# A nanobody against Vespula profilin

The surface covered by this nanobody lay across the β-strands of profilin from Vespula, with helices and loops at its edges. It combined exposed aliphatic side chains with charged and polar groups.

Target sequence: MAMLVGQQPLSAVFKIVTLWVSKEELAKLVQGFAEQDILTSSGVTLAGNRYIYLSGTDRVIRAKLGKVGVHCMKTTQAVVVSLYEDPIQPQQAASVVEKLGDYLVSCGY

Starting nanobody: EVQLVESGGGLVQAGGSLRLSCVASGIRISGHALAWYRQPPGNERDWVATIARKQTDYADSVKGRFTVSRDNAKNTLYLQMNSLEPEDTATYYCWDDNDFIWGQGTLVTVSS

Folding the sequences together gives this model.
Amino acid sequence: MAMLVGQQPLSAVFKIVTLWVSKEELAKLVQGFAEQDILTSSGVTLAGNRYIYLSGTDRVIRAKLGKVGVHCMKTTQAVVVSLYEDPIQPQQAASVVEKLGDYLVSCGY
Amino acid sequence: EVQLVESGGGLVQAGGSLRLSCVASGIRISGHALAWYRQPPGNERDWVATIARKQTDYADSVKGRFTVSRDNAKNTLYLQMNSLEPEDTATYYCWDDNDFIWGQGTLVTVSS
Repeated sequence: MAMLVGQQPLSAVFKIVTLWVSKEELAKLVQGFAEQDILTSSGVTLAGNRYIYLSGTDRVIRAKLGKVGVHCMKTTQAVVVSLYEDPIQPQQAASVVEKLGDYLVSCGY
Repeated sequence: EVQLVESGGGLVQAGGSLRLSCVASGIRISGHALAWYRQPPGNERDWVATIARKQTDYADSVKGRFTVSRDNAKNTLYLQMNSLEPEDTATYYCWDDNDFIWGQGTLVTVSS
């Protein structure tokens, strides 16, 4: 039940990819919004890739593997996961993901 | 006011070593994810290394030569650079991934 949305400037490829996240990966991610220590110790694993935990709140988790950043946002019924890399800055990724997350919440998700 | 200030850059011969420092003020860096980036002359800023609470990661081009570390008591991030190559010539910046803050940069020039 994870959706990956990657976005880049007009000079780059925008694509939406389906990311097959295991039940264990999703469960740990969801738990990590409330209990960040499980992620700071083990990292954030998504589709078999382990990202270093950067920071988070009760609604947002940020992580990184090399040049690839991950911004996760929890909604009422879903988690929005976005991968990004240069030239996209972390704040730009956050803005896009959180607008989508807020929209989903307004729709009951 | 929150600031990150790099130092330790300079001119060094190929094969040499330098240690860069990034001193934070206005915040405590303990528990933060921090990184080093570099911008070669005429090129885009490129990622070098990340240090989080329990994990580090390095760009392939610097693995085995560079080591990122921190001293939370001194509120300082370090980059030990060994076996320097002319391609390592760049302005090096520290970055705080928690607070989205860049340092001002320190120039490293590696001569052949």

Residues are numbered sequentially along each chain, not by an antibody scheme. All structures and outcomes here were predicted rather than measured, and real binding may differ.

In the starting model, the target's strand residues Ile52, Leu54, Arg62 and Lys64 formed the center of the site. The binder's CDR2 reached toward the target's helical Asp37, Thr40 and Ser41, its framework met the loop carrying Gly66 and Lys67, and CDR3 extended to Pro90 and Gln91. Each mutant carried one substitution in the binder and was compared with the incumbent, the best design at that point.

## Thr56 to Ser

Changing Thr56 to Ser in CDR2 made no appreciable difference in silico. Both residues only grazed the target's Ile52, so the methyl group that distinguishes them probably contributed little. The starting design remained the incumbent.

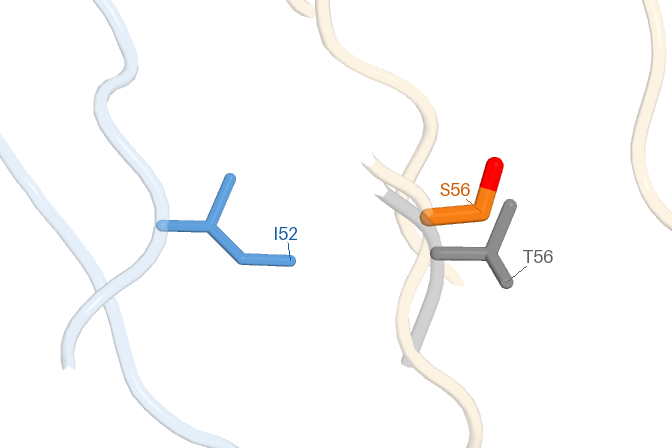
Thr56 to Ser near the target's Ile52, with the old side chain in gray, the new one in orange and target residues in blue. Dashes in these pictures mark polar contacts in a single prediction; the discussion ignores those that don't recur across predictions.

## Asp57 to Ser

The substitution of Asp57 to Ser, also in CDR2, was computed to be strongly unfavorable. The aspartate had rested against the target's Ile52 and hydrogen-bonded to the backbone of Gly66, whereas the mutant could not be placed reliably on profilin. A short, neutral hydroxyl may be a poor replacement for a carboxylate facing a backbone amide. Asp57 was retained.

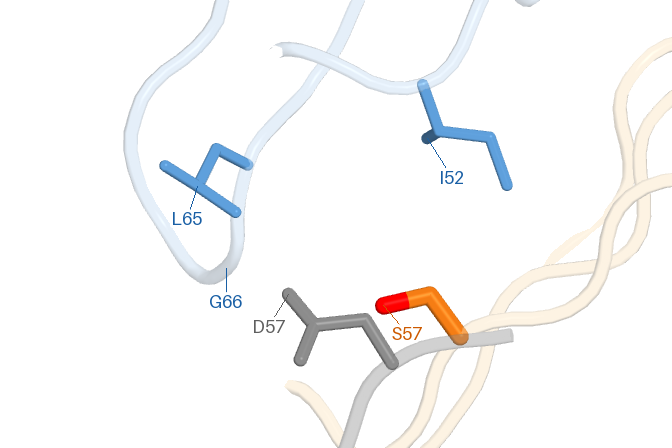
Asp57 to Ser, shown with the target's Ile52, Leu65 and Gly66.

## His32 to Arg

With His32 changed to Arg in CDR1, the mutant outperformed the incumbent in silico and replaced it. Neither side chain made a persistent contact with the target, so the contacts do not explain the gain.

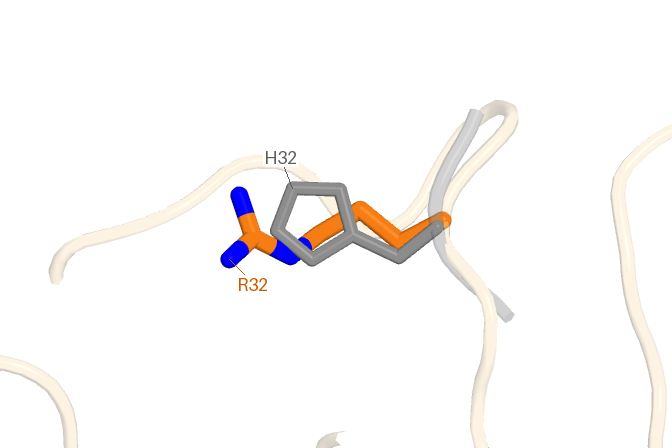
His32 to Arg, with no target residue near enough to be drawn.

## Asp57 to Glu

Asp57 to Glu underperformed by a wide margin in silico and was discarded. No dependable binding pose was predicted, although glutamate preserved the negative charge. Its extra methylene presumably put the carboxylate out of position for the target's Gly66 backbone, suggesting that charge alone was insufficient here.

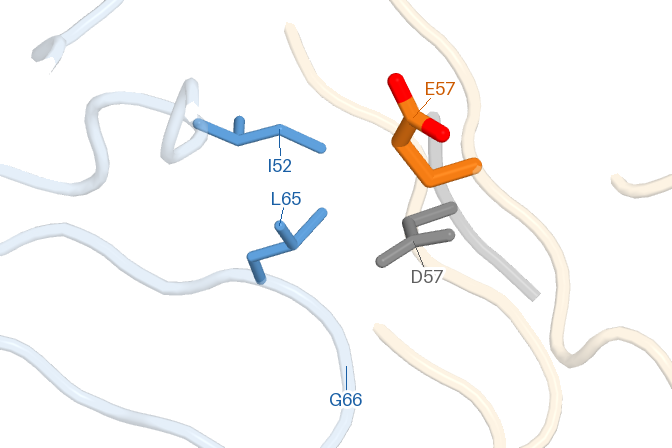
Asp57 to Glu alongside the target's Ile52, Leu65 and Gly66.

## Asp97 to Gly

In CDR3, Asp97 to Gly was computed to be highly unfavorable. The aspartate had packed against the target's Leu54 and engaged Arg62 through both a salt bridge and a backbone hydrogen bond. With glycine, the placement of the binder became uncertain. Losing the charge pair and the packing together, perhaps with a loosening of the loop, is a plausible cause. The incumbent kept Asp97.

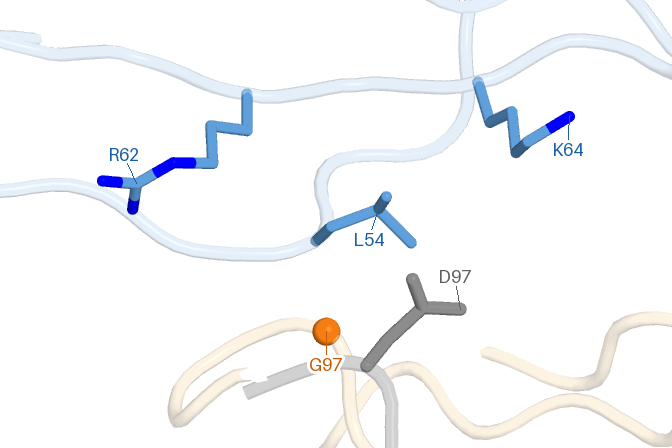
Asp97 to Gly and the target's Leu54, Arg62 and Lys64.

## Ala52 to Gly

Trimming the binder's Ala52 to Gly in CDR2 proved favorable in the computation, and this mutant became the incumbent. Alanine had brushed the target's Ile52 and Tyr53, and glycine brushed only Ile52. The larger changes lay elsewhere: the binder's Trp47 gained packing against the target's Lys67, Thr50 against Ile52, and Arg53 hydrogen-bonded to Thr40, while the binder's Lys54 lost its bond to Ser41. Removing the methyl group may have let CDR2 settle more comfortably against the strand.

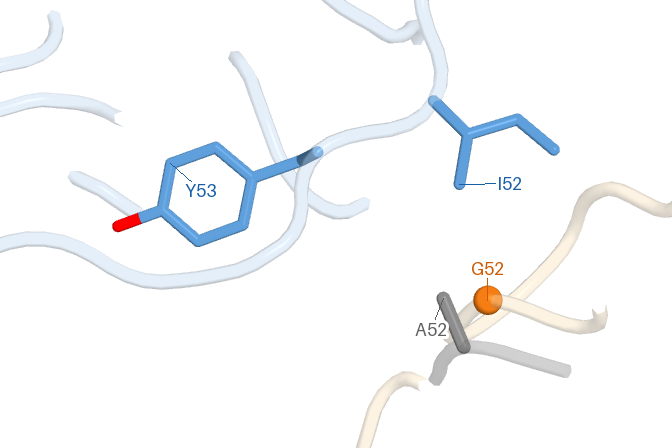
The binder's Ala52 to Gly beside the target's Ile52 and Tyr53.

## Gln55 to Met

The Gln55 to Met mutant performed on a par with the incumbent in silico and was not adopted. Methionine preserved this CDR2 position's packing against the target's Ile52 and also reached the target's Arg50. The added contact brought no net benefit, and a polar or a nonpolar chain of about this length appeared to serve equally well.

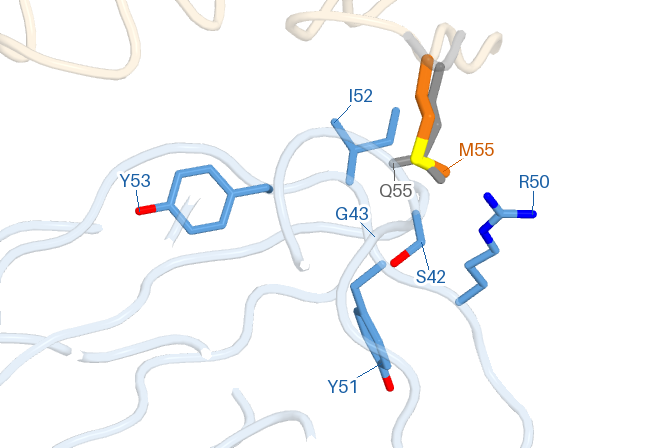
Gln55 to Met among the target's Ser42, Gly43, Arg50, Tyr51, Ile52 and Tyr53.

## Asp57 to Gly

Asp57 to Gly underperformed in silico, leaving the incumbent in place. The hydrogen bond to the target's Gly66 backbone disappeared, and glycine made only a glancing contact with Ile52. The binder's Trp47 also lost its packing on the target's Lys67, and Arg53 its bond to Thr40. Together with the serine and glutamate results, this suggested that a carboxylate at aspartate's reach helped position the binder.

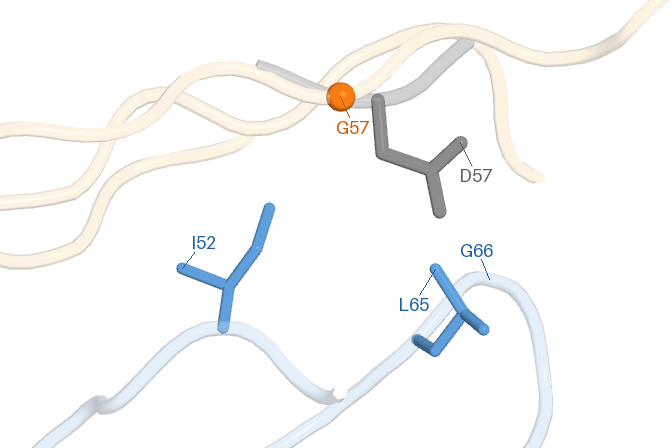
Asp57 to Gly, drawn with the target's Ile52, Leu65 and Gly66.

## Ala33 to Gly

The CDR1 substitution Ala33 to Gly outperformed the incumbent in silico and was carried forward. Where alanine had packed against the target's Leu54, glycine formed a hydrogen bond with it, backbone to backbone. The methyl group had probably held the two main chains apart.

In CDR3, Asp97 gained a hydrogen bond to the target's Ser55, and Asn98 packed against the same residue. The binder gave up the bond from Tyr37 to the target's Lys64 and the backbone bond from Asp97 to Arg62.

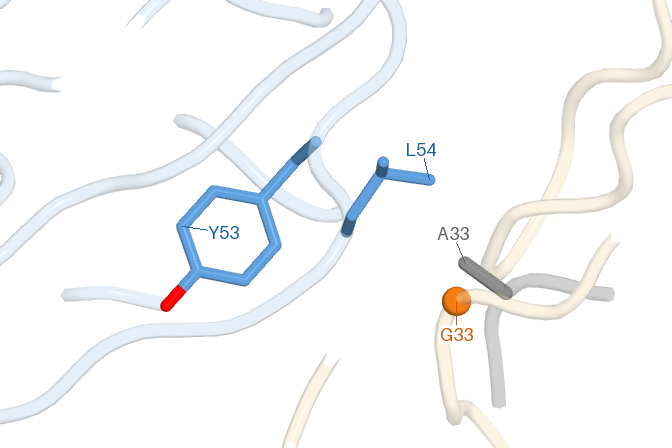
Ala33 to Gly next to the target's Tyr53 and Leu54.

## Gly31 to Asn

Gly31 to Asn was computed to be essentially neutral, and the incumbent stood. This CDR1 position had no lasting contact with profilin before or after, which probably left room for an amide side chain but gave it nothing to bind.

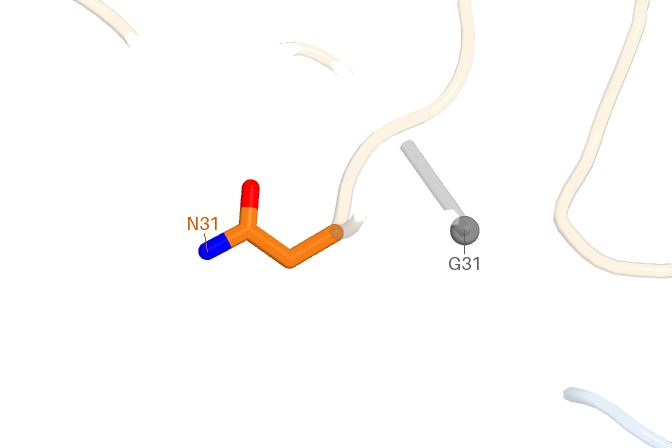
Gly31 to Asn, with no target residue within drawing range.

## Gly33 to Ser

For Gly33 to Ser, the computed effect was severely unfavorable. Glycine had bonded to the backbone of the target's Leu54, but the serine mutant yielded no trustworthy pose and was rejected. Glycine had now surpassed both alanine and serine, consistent with a tight approach in which a methyl group was a hindrance and a hydroxymethyl group perhaps a greater one.

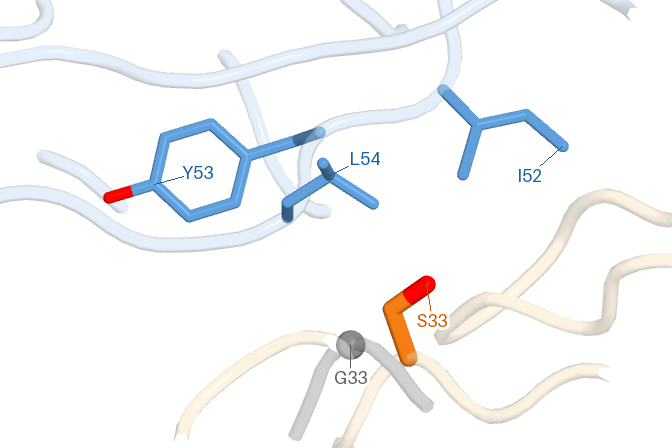
Gly33 to Ser facing the target's Ile52, Tyr53 and Leu54.

## Arg53 to Gly

Replacing the binder's Arg53 with Gly in CDR2 produced a mutant that underperformed in silico. Arginine had formed a salt bridge with the target's Asp37 and had both packed against and hydrogen-bonded to Thr40, whereas glycine kept no regular contact. The binder's Gln55 also lost a bond to the target's Ser41 backbone, although Tyr37 regained its bond to Lys64. A long, positive hydrogen-bond donor seemed well suited to this acidic, hydroxyl-rich edge, and Arg53 stayed.

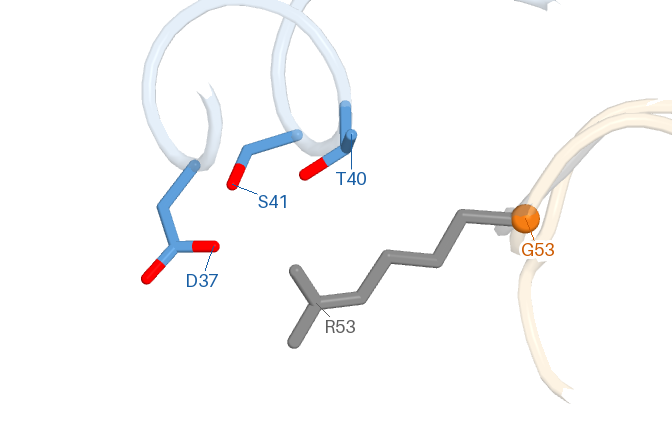
Arg53 to Gly with the target's Asp37, Thr40 and Ser41.

## Gly52 to Asn

Changing the binder's Gly52 to Asn was computed to be unfavorable. Glycine had only skimmed the target's Ile52 and Tyr53, while asparagine packed against the former and hydrogen-bonded to the backbone of the latter. The binder also gained contacts from Glu44 to the target's Pro87, from the Trp47 backbone to Asp86, and from the Asp97 backbone to Ser55.

However, the binder's Asp46 lost its salt bridge with the target's Lys67, Arg53 its packing on Thr40, and Gln55 its bond to the Ser41 backbone. As may have happened with alanine, a side chain here appeared to shift the binder at the expense of other interactions. Glycine was kept.

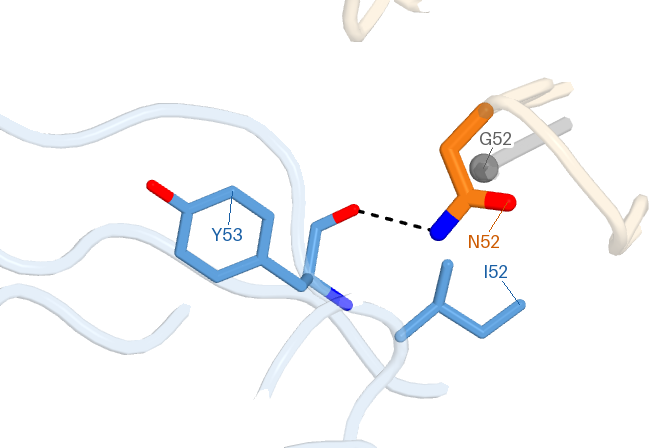
The binder's Gly52 to Asn against the target's Ile52 and Tyr53.

## Arg32 to Ile

Arg32 to Ile left performance in silico much as it was, so arginine remained. Each residue made only marginal contact with the target's Leu54. Since a neutral, branched side chain did about as well, the earlier gain over histidine probably did not depend on positive charge.

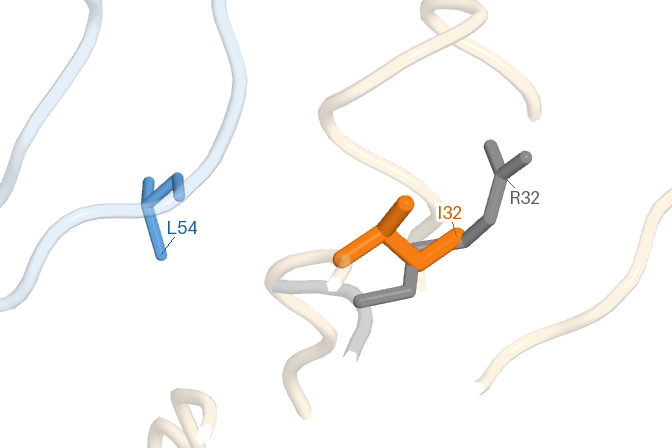
Arg32 to Ile near the target's Leu54.

## Asp97 to Tyr

The Asp97 to Tyr mutant underperformed the incumbent in silico and was set aside. Tyrosine still packed against the target's Leu54, additionally reached Lys64 and Pro90, and bonded to Ser55 through its own backbone. The salt bridge to the target's Arg62 was gone, however, as was the packing of the binder's Thr50 on Ile52. Both replacements tried at position 97 lacked the negative charge, suggesting that broader packing could not make up for the pairing with Arg62.

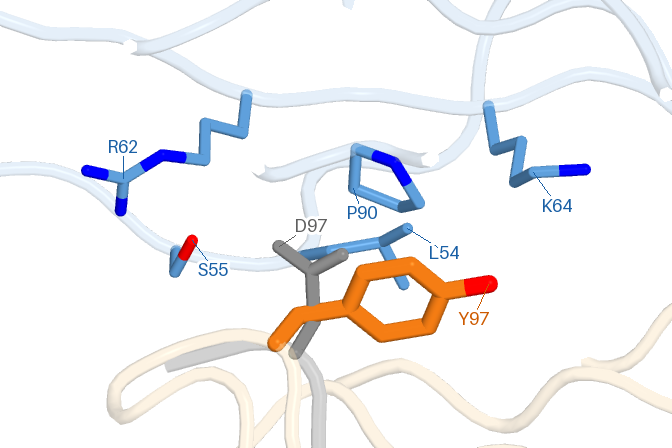
Asp97 to Tyr amid the target's Leu54, Ser55, Arg62, Lys64 and Pro90.

## Phe100 to Thr

Phe100 to Thr in CDR3 was computed to be favorable, and the mutant took over as incumbent. The phenyl ring had lain against the target's Arg62, Pro90, Gln91 and Ala94, whereas threonine touched only Gln91. The binder's Asn98 also lost its packing on the target's Ser55. In exchange, the framework residue Tyr37 packed against the target's Lys64 and hydrogen-bonded to both Lys64 and Asp86. The bulky ring may have been keeping the framework from its preferred fit.

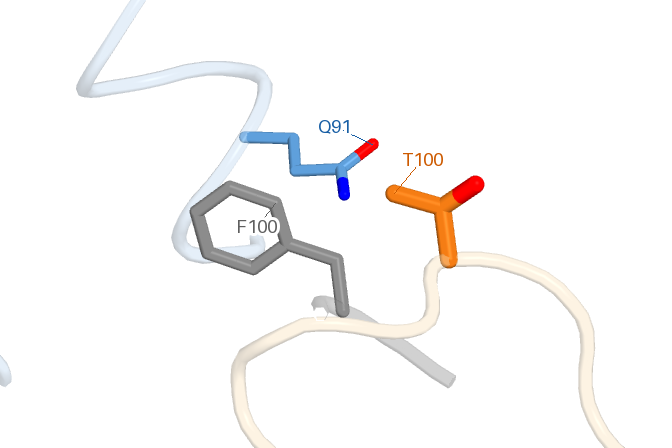
Phe100 to Thr beside the target's Gln91, with the old binder superimposed on the new pose.

## Ile51 to Val

Shortening Ile51 to Val in CDR2 caused the mutant to underperform markedly in silico, and it was not kept. Isoleucine had scarcely touched the target's Ile52, and valine scarcely touched Leu54, so direct contacts do not account for so large an effect. The binder's Thr50 gained packing on the target's Lys64, and Trp102 on Gln89, but Tyr37 lost its packing on Lys64, Trp47 its packing on Lys67, and Arg53 its bond to Thr40. Ile51 may have supported the binder's shape from within.

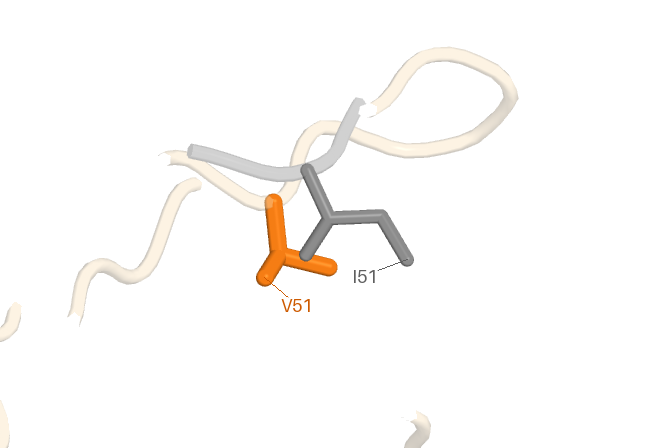
Ile51 to Val, with no target residue close enough to appear.

## The final design

The best design carried His32 to Arg, Ala33 to Gly, Ala52 to Gly and Phe100 to Thr. It far outperformed the starting nanobody in silico, and its interface was predicted with confidence.

Final nanobody: EVQLVESGGGLVQAGGSLRLSCVASGIRISGRGLAWYRQPPGNERDWVATIGRKQTDYADSVKGRFTVSRDNAKNTLYLQMNSLEPEDTATYYCWDDNDTIWGQGTLVTVSS

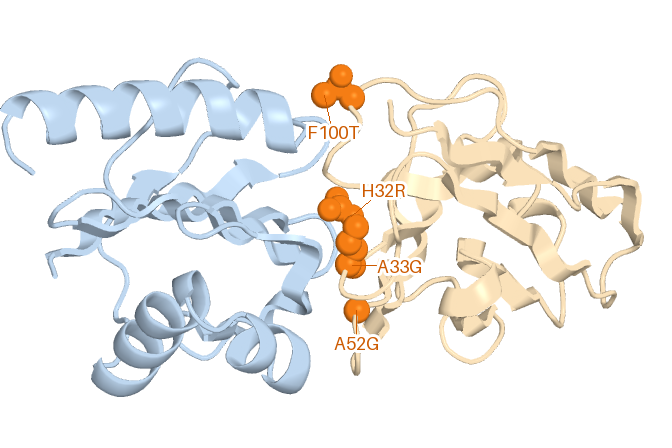
The final complex, with profilin in pale blue, the binder in pale orange and the side chains that differ from the start as orange spheres.

## What the predictions favored on this surface

The predictions favored a close approach to the target's strand carrying Ile52 and Leu54. Glycine was preferred at binder positions 33 and 52, with Gly33 bonding directly to the Leu54 backbone. At position 100, a small polar threonine was preferred to phenylalanine.

Polar side chains of the right charge and reach appeared to hold this arrangement. The binder needed aspartate at 97 for the target's Arg62 and Ser55, and aspartate at 57 for the Gly66 backbone. Arginine at 53 suited the helical edge, where it bonded to the target's Thr40 and Ser41 in the final model, though no longer to Asp37. The binder's Tyr37, Asp46, Trp47 and Trp95 also carried the interface, between them engaging the target's Lys64, Gly66, Lys67, Asp86, Gln89 and Pro90, but they were never varied.

Binder positions 31, 32, 55 and 56 tolerated the alternatives tried, although arginine was preferred to histidine at 32. The predictions argued against adding side chains at 33 or 52, replacing Asp57 or Asp97, stripping Arg53, or shortening Ile51. Above all, they discouraged adding local contacts at the cost of the fit across the rest of the site.